User: The target is O-acetyl-ADP-ribose deacetylase: MISEKIKNQIQVVQGDITKLDCDGIVNAANRSLLGGGGVDGAIHRAAGPELLAECRTLHGCRTGEAKITKGYRLKAKYIIHTVGPIYSGTAEDAAQLADCYLNSLNLAKEHDVHSIAFPAISTGVYGYPLEDATEIAVKTVAQWLEDHADYAMQVIFCCFDARTERVYQARALQQ

The starting binder is: NKERERLIKETEREMKKIEKIGLRLARIRLKAIREAAKDPGSKKAKILNKIIEKIKNIILELEEVLKVLLKILIILDEMQ

A model of the two together, with the target as the first chain:
């Protein structure tokens, strides 16, 4: 059950994450961190080529982990790159997906980020069922906000399409 | 100088080809997951689930190849 205070710290929007004016945006990356399709491709195109150059210095990223870069040509100051699981229906997949949100929020706090936008992670070609992934995302973010009540953080779930937004709205408003 | 720059660009092009193959495999895998879900527990679904897991392993191996190619790029940059 999510308190009213926590609900006021969570927004769900439909839109292009690369255009958001927030402190950080999260990139659903692959383990190489060298770009890809979907939101990853859009972020690299919008941020410009300097992003790839910085990503090369990071030497990849493990599933469930997160790494931070500058936002370059984005409005956001930072990009937090996290690697969601390729879905196989295991408990480890669920734990690694939760870790993506947890580790991204911890990195954001370490860098004085007070507004962060998440795309849906693993729900594209990685195959995580949307309702299951959304449950994990909202639950993990809400728990982190409760655990860090003294830290001002606004979390935005930025959804590519209307179906994803409806699922997030239903879960985020649920008590 | 020119030879290093050419080899760097060539390596980058090969890395992009590998990324595209990985994406195509991920789309095929997603279709197989959806097909297996139509009749869970059937012989067809069991065969598809094995293939689904093999494709995941191939995608992960392609990502390891990308890490090796990245190390080559770093070495080439440092030899300047």
């Amino acid at each position: 059950m999510i308190s009213e205070k926590i609900k006021n710290q969570i927004q769900v929007v439909q839109g292009d994450i690369t255009k958001l004016d927030c402190d950080g945006i999260v990139n659903a990356a692959n383990r190489s961190l060298l770009g890809g399709g979907g939101v990853d491709g859009a972020i690299h195109r919008a941020a410009g080529p300097e992003l790839l150059a910085e990503c090369r210095t990071l030497h990849g990223c493990r599933t469930g982990e997160a790494k931070i870069t500058k936002g370059y040509r984005l409005k956001a100051k930072y990009i937090i790159h996290t690697v969601g699981p390729i879905y196989s229906g295991t408990a480890e997949d669920a734990a690694q997906l939760a870790d993506c949100y947890l580790n991204s929020l911890n990195l954001a706090k370490e860098h004085d980020v007070h507004s962060i936008a998440f795309p849906a992670i693993s729900t594209g070609v990685y195959g995580y069922p949307l309702e299951d992934a959304t449950e994990i995302a909202v639950k993990t973010v809400a728990q982190w906000l409760e655990d860090h009540a003294d830290y001002a953080m606004q979390v935005i779930f930025c959804c590519f399409d209307a179906r994803t937004e409806r699922v997030y709205q239903a879960r985020a408003l649920q008590q | 100088n020119k030879e290093r720059e050419r080899l760097i660009k060539e390596t980058e092009r090969e890395m992009k080809k590998i990324e595209k193959i990985g994406l195509r495999l991920a789309r095929i895998r997603l279709k197989a997951i959806r097909e297996a879900a139509k009749d869970p527990g059937s012989k067809k679904a069991k065969i598809l689930n094995k293939i689904i897991e093999k494709i995941k392993n191939i995608i992960l191996e392609l990502e390891e190849v990308l890490k090796v190619l990245l190390k080559i790029l770093i070495i080439l940059d440092e030899m300047q």

What site does it cover?

Advisor: Its two helices lie across a site made mostly of loops, including target R31, S32, L34, H59, I86 to S88 and V125, with R56 on a helix. All structures and binding effects here are computed, and would take experiments to confirm.

User: Each trial changes the current lead, initially this binder. Is R29E+L70D worse at binding?

Advisor: Yes, it is predicted to be worse. Binder R29 hydrogen-bonds to target S88 and the Y87 backbone, while L70 rests against target R56 and H59. The variant has no reliable pose, so neither change can be singled out.

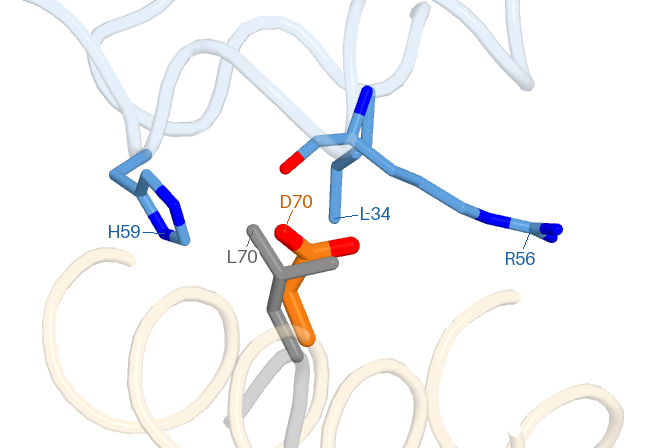
L70D overlaid on the earlier pose near target L34, R56 and H59, with the old side chain gray, the new orange and target residues blue. Here and below, any dashes link polar atoms that lie close in one sampled model; the text follows the consensus of the predictions, so the two can differ.

User: Identify the impact of I33A on binding strength.

Advisor: Predicted strength decreases. Binder I33, on the first helix, only grazes target Y87, and the alanine variant cannot be placed confidently. So faint a contact hardly explains the loss.

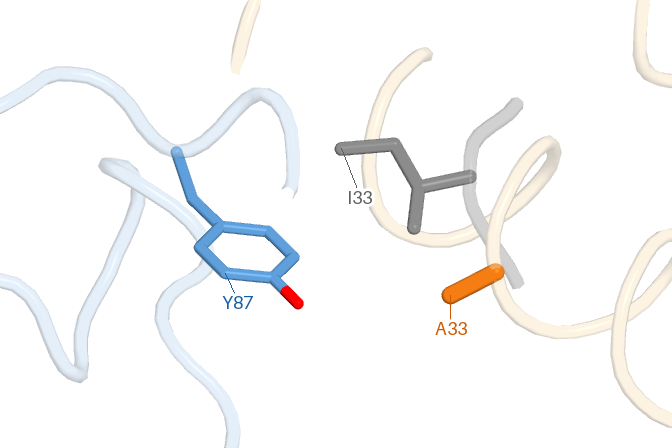
I33A overlaid on the earlier pose near target Y87.

User: How would E12Y+I33L+I59E+E63Y change the interaction?

Advisor: It is expected to weaken it. The tyrosines remove acids that pair with target R56 and R31, and I59E puts a charge where the binder meets nonpolar target I86. Any of these could cost binding, but the new pose is uncertain.

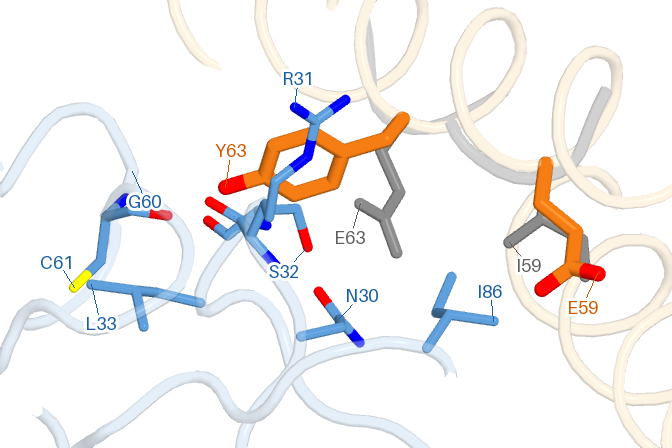
E63Y and I59E overlaid on the earlier pose near target R31, S32 and I86.

User: Would E12H+E63N+K67D hurt the binder's grip?

Advisor: No, the modelled grip improves, making this the current lead. Binder H12 and N63 give up salt bridges but still touch target R56 and R31 respectively, and H12 adds target L34. D67 pairs with target R31, where lysine had no lasting contact. The pose shifts too, bringing binder K16 against target L34, so the new charge pair is only one possible cause.

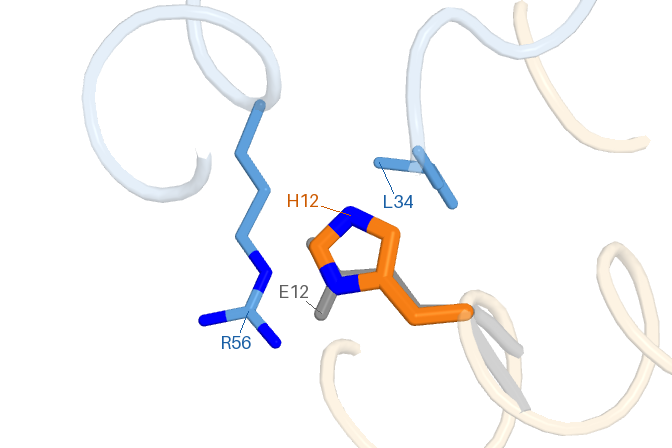
E12H near target L34 and R56, with the old binder overlaid on the new pose.

User: How does E19P+L23I+L73F+D77E compare with the current lead in affinity?

Advisor: It falls far short in the predictions, with no dependable pose. Binder E19 hydrogen-bonds to target R31 and S32, and D77 to target H59, while both leucines make only marginal contact. Proline cannot supply E19's bonds and tends to break helices, making it a plausible suspect.

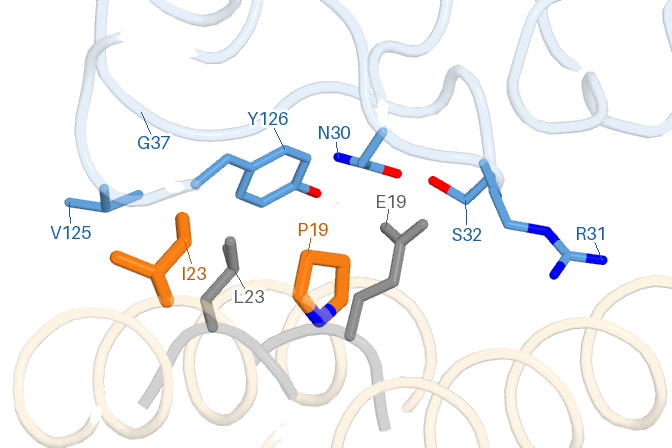
E19P and L23I near target N30, R31, S32, V125 and Y126.

User: Is L23Y+I33F+N49K+L70M worse at binding than the current lead?

Advisor: Yes, it is computed to be far worse. Binder Y23 leans on target V125, M70 keeps leucine's contacts with target H59 and G60, and positions 33 and 49 remain unengaged. The pose shifts and binder D77 loses its hydrogen bond to target H59, though that only partly explains so large a drop.

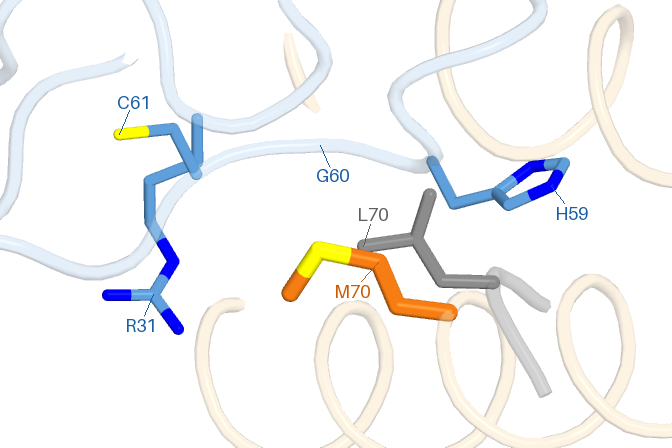
L70M near target R31, H59, G60 and C61.

User: What is the impact of E14A+E19D+L23N+L73D on binding strength?

Advisor: Predicted strength increases, and this becomes the current lead. Two marginal leucines give way to hydrogen-bonding residues: N23 reaches target N30 and Y126, and D73 reaches target H59. The shorter D19 keeps bonds to target S32, while position 14 stays off the interface. Short polar groups seem to suit these loops, although no change is isolated.

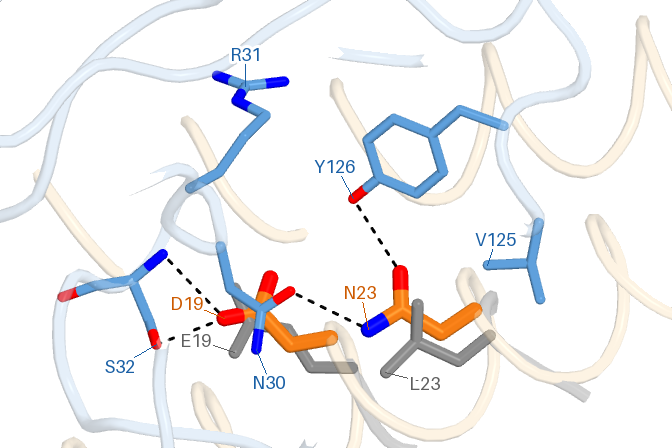
E19D and L23N near target N30, S32 and Y126.

User: How would M15A+D19G+A26I+R29K change the interaction?

Advisor: It would greatly weaken it, by prediction. M15A trims a side chain lying against target S32 and L34, and D19G removes the group bonding to S32. A26I adds bulk beside target I86, and R29K alters the donor to the target's Y87 backbone. Without a trustworthy pose, their shares are unknown.

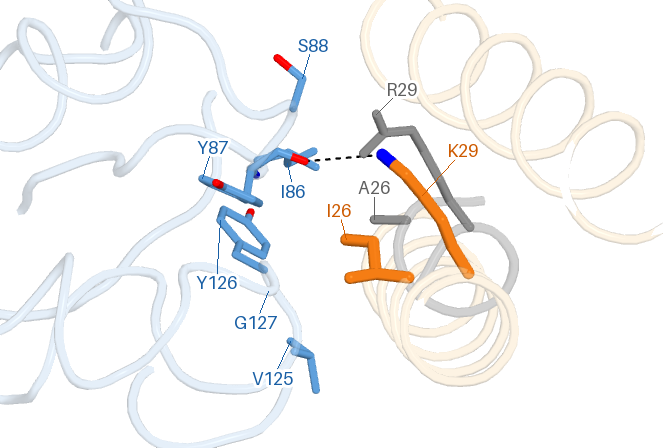
A26I and R29K near target I86, Y87, S88 and V125.

User: Would R29Q+D73Y hurt the grip?

Advisor: Yes, modelled binding is much weaker, and no clear pose emerges. Binder R29 bonds to the target's Y87 backbone and D73 to target H59. Disturbing an attachment on each helix at once may be too much.

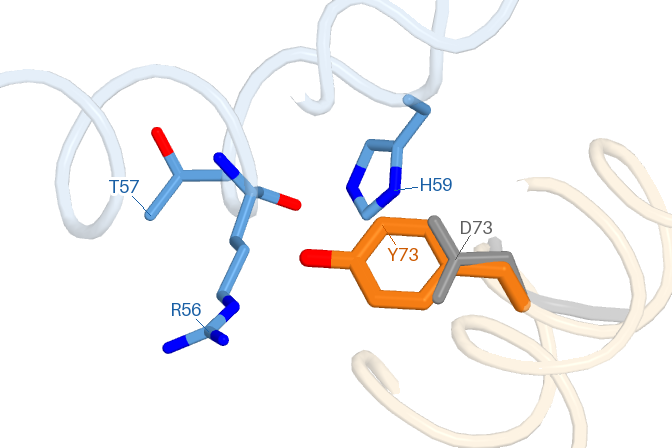
D73Y overlaid on the earlier pose near target R56, T57 and H59.

User: I would like to know how R27M+L66F+D67N+L70E compares in affinity.

Advisor: It closely matches the current lead's predicted affinity and is not kept. The binder sits differently: M27 loses target V125, and N67 trades the salt bridge with target R31 for S32 and L34. Binder F66 meets target G36 and G37, and E70 pairs with target R45. The new contacts may offset the lost ones.

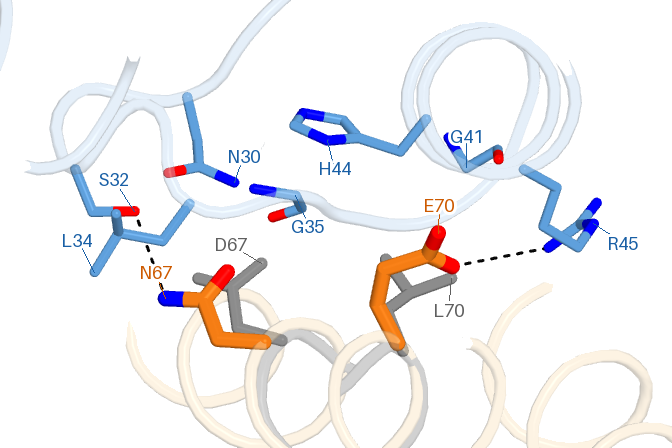
L70E and D67N near target S32, L34, H44 and R45, with the old binder overlaid on the new pose.

User: Is K16V+D73L worse at binding?

Advisor: No, they are predicted to be comparable, so the current lead stays. Binder V16 touches target L34 as lysine does, while L73 gives up the hydrogen bond to target H59. Elsewhere, a bond to target S88 appears and one to R31 disappears, suggesting an even trade.

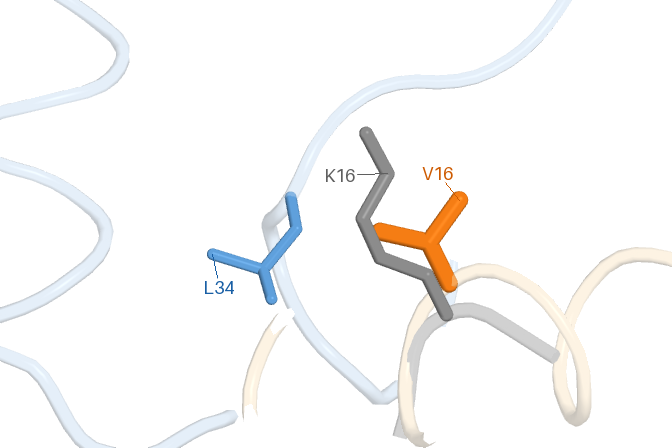
K16V beside target L34.

User: Identify the impact of K16V+K56Q.

Advisor: Computed binding strength increases, and both changes carry forward. Valine again offers target L34 a nonpolar partner, Q56 only brushes target Y87 and S88, and binder N63 gains a backbone hydrogen bond to target R31. Shedding two positive charges may help at an arginine-rich site, but neither change appears alone.

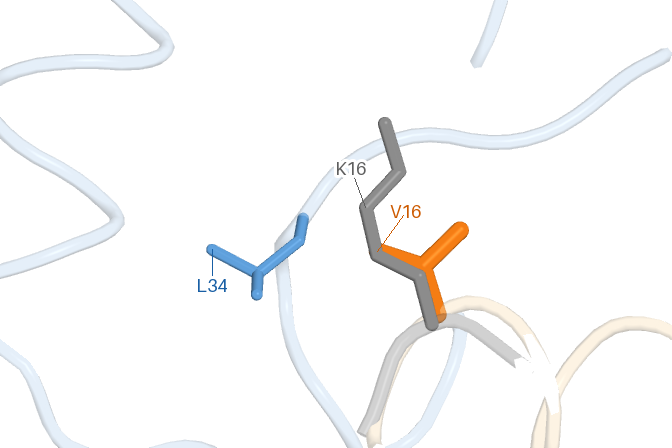
K16V next to target L34.

User: How would D19E+N23L+N63E+D67K change the interaction?

Advisor: It is predicted to weaken it sharply. With these starting residues restored, binder E19 and E63 both pair with target R31. However, L23 cannot hydrogen-bond to target N30 and Y126, position 19 loses target S32, and K67 forfeits salt bridges to target R31 and R62. Acids near R31 apparently cannot replace that network.

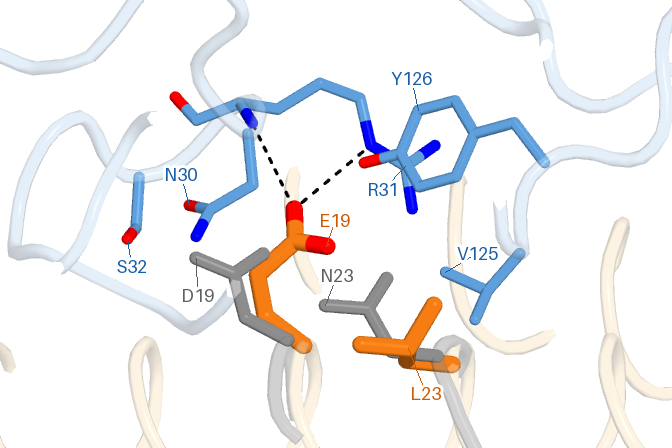
D19E and N23L near target N30, R31, S32, V125 and Y126.

User: Would N1D+R29K+N57K+L70E hurt the grip?

Advisor: No, it is expected to improve it, and this becomes the current lead. Binder E70 exchanges leucine's contact with target H59 for a salt bridge to R31 and contact with G60. K29 preserves the bond to the target's Y87 backbone, and positions 1 and 57 have no stable partner. The added salt bridge is a likely contributor, though unproven.

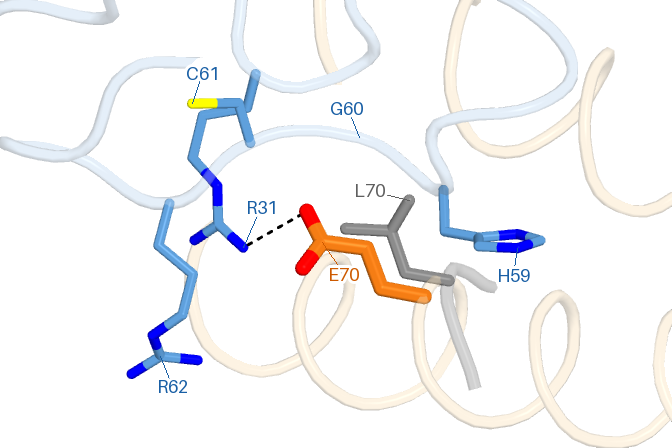
L70E near target R31, H59, G60 and R62.

User: How does K17E compare with the current lead in affinity?

Advisor: It matches it closely in the predictions and is not adopted. Neither side chain at this first-helix position holds onto the target, which probably explains why reversing the charge matters little.

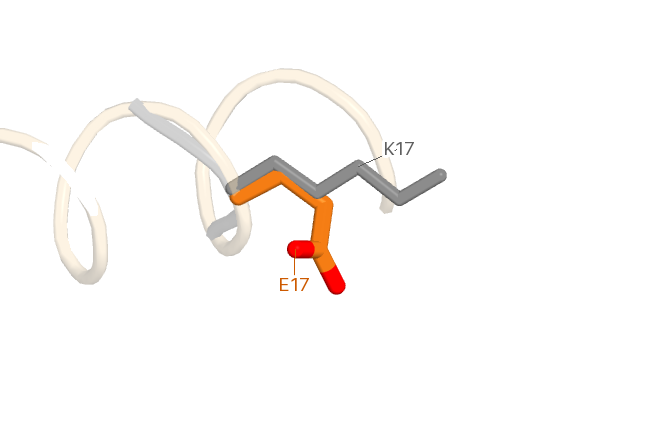
K17E, with no target residue near enough to draw.

User: Is G22I worse at binding?

Advisor: No, it is predicted to be better, and it carries forward. Like glycine, isoleucine only skims target I86, but binder K29 gains a hydrogen bond to target S88. Direct contact explains little here; replacing a flexible glycine may steady the first helix.

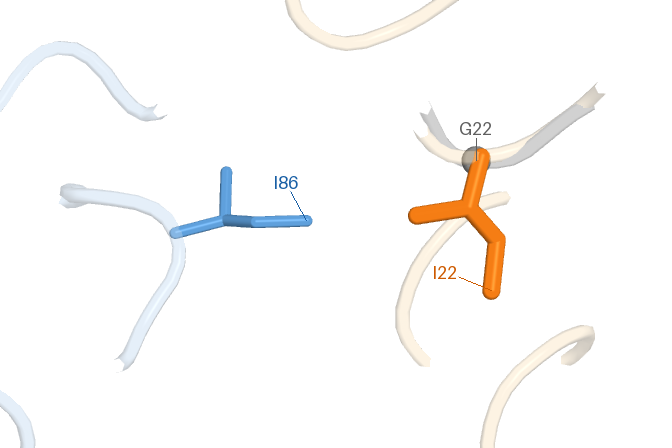
G22I beside target I86.

User: What is the impact of I22L+R27Y+E70D+D73P?

Advisor: Modelled binding strength decreases, so the current lead stands. Binder L22 settles against target I86, Y27 retains target V125, and D70 pairs with target R31 and R62. But P73 loses the hydrogen bond to target H59, D77 slips off that histidine, and K29 releases target S88. Proline may distort the second helix enough to outweigh the gains.

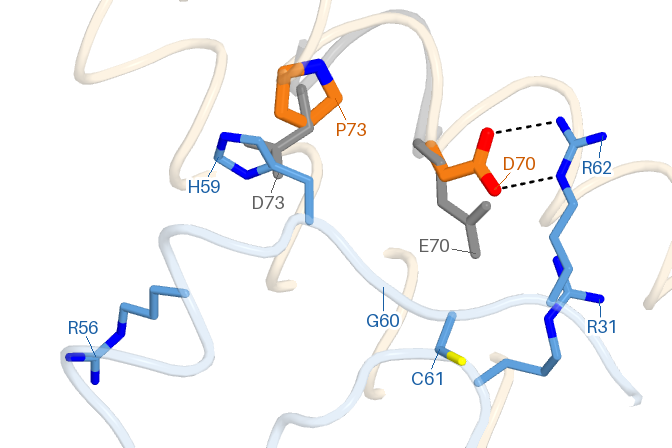
E70D and D73P near target R31, H59, G60 and R62.

User: Which design is best overall?

Advisor: The one from the G22I trial, which has a confidently modelled interface and is predicted to bind far better than the start. It carries N1D+E12H+E14A+K16V+E19D+G22I+L23N+R29K+K56Q+N57K+E63N+K67D+L70E+L73D.

Its sequence is: DKERERLIKETHRAMVKIDKIINRLARIKLKAIREAAKDPGSKKAKILNKIIEKIQKIILELNEVLDVLEKIDIILDEMQ

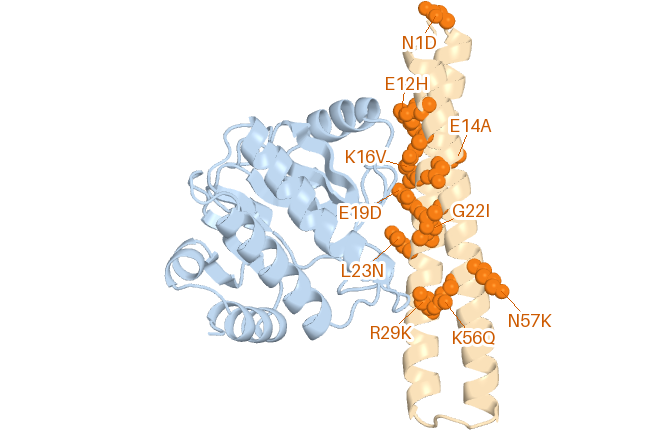
The whole final complex, with the target pale blue, the binder pale orange and side chains that differ from the start as orange spheres.

User: What does this target want from a binder?

Advisor: On the first helix, the predictions favor short polar side chains at 19 and 23, bonding to target S32, N30 and Y126, and lysine or arginine at 29 for the target's Y87 backbone. Around them, binder H12 and V16 cover target L34, A26 meets target I86, and L30 covers target V125. Isoleucine is preferred to glycine at binder 22.

On the second helix, they favor acids at 67 and 70 facing target R31 and R62, supported by asparagine at 63. Aspartate at 73 suits target H59, though it seems replaceable. Most of these preferences are inferred from grouped changes.

The predictions argue against prolines within either helix, alanine at binder 33, and combinations that remove the positive charge at 29 or strip the hydrogen bonds from 19 and 23.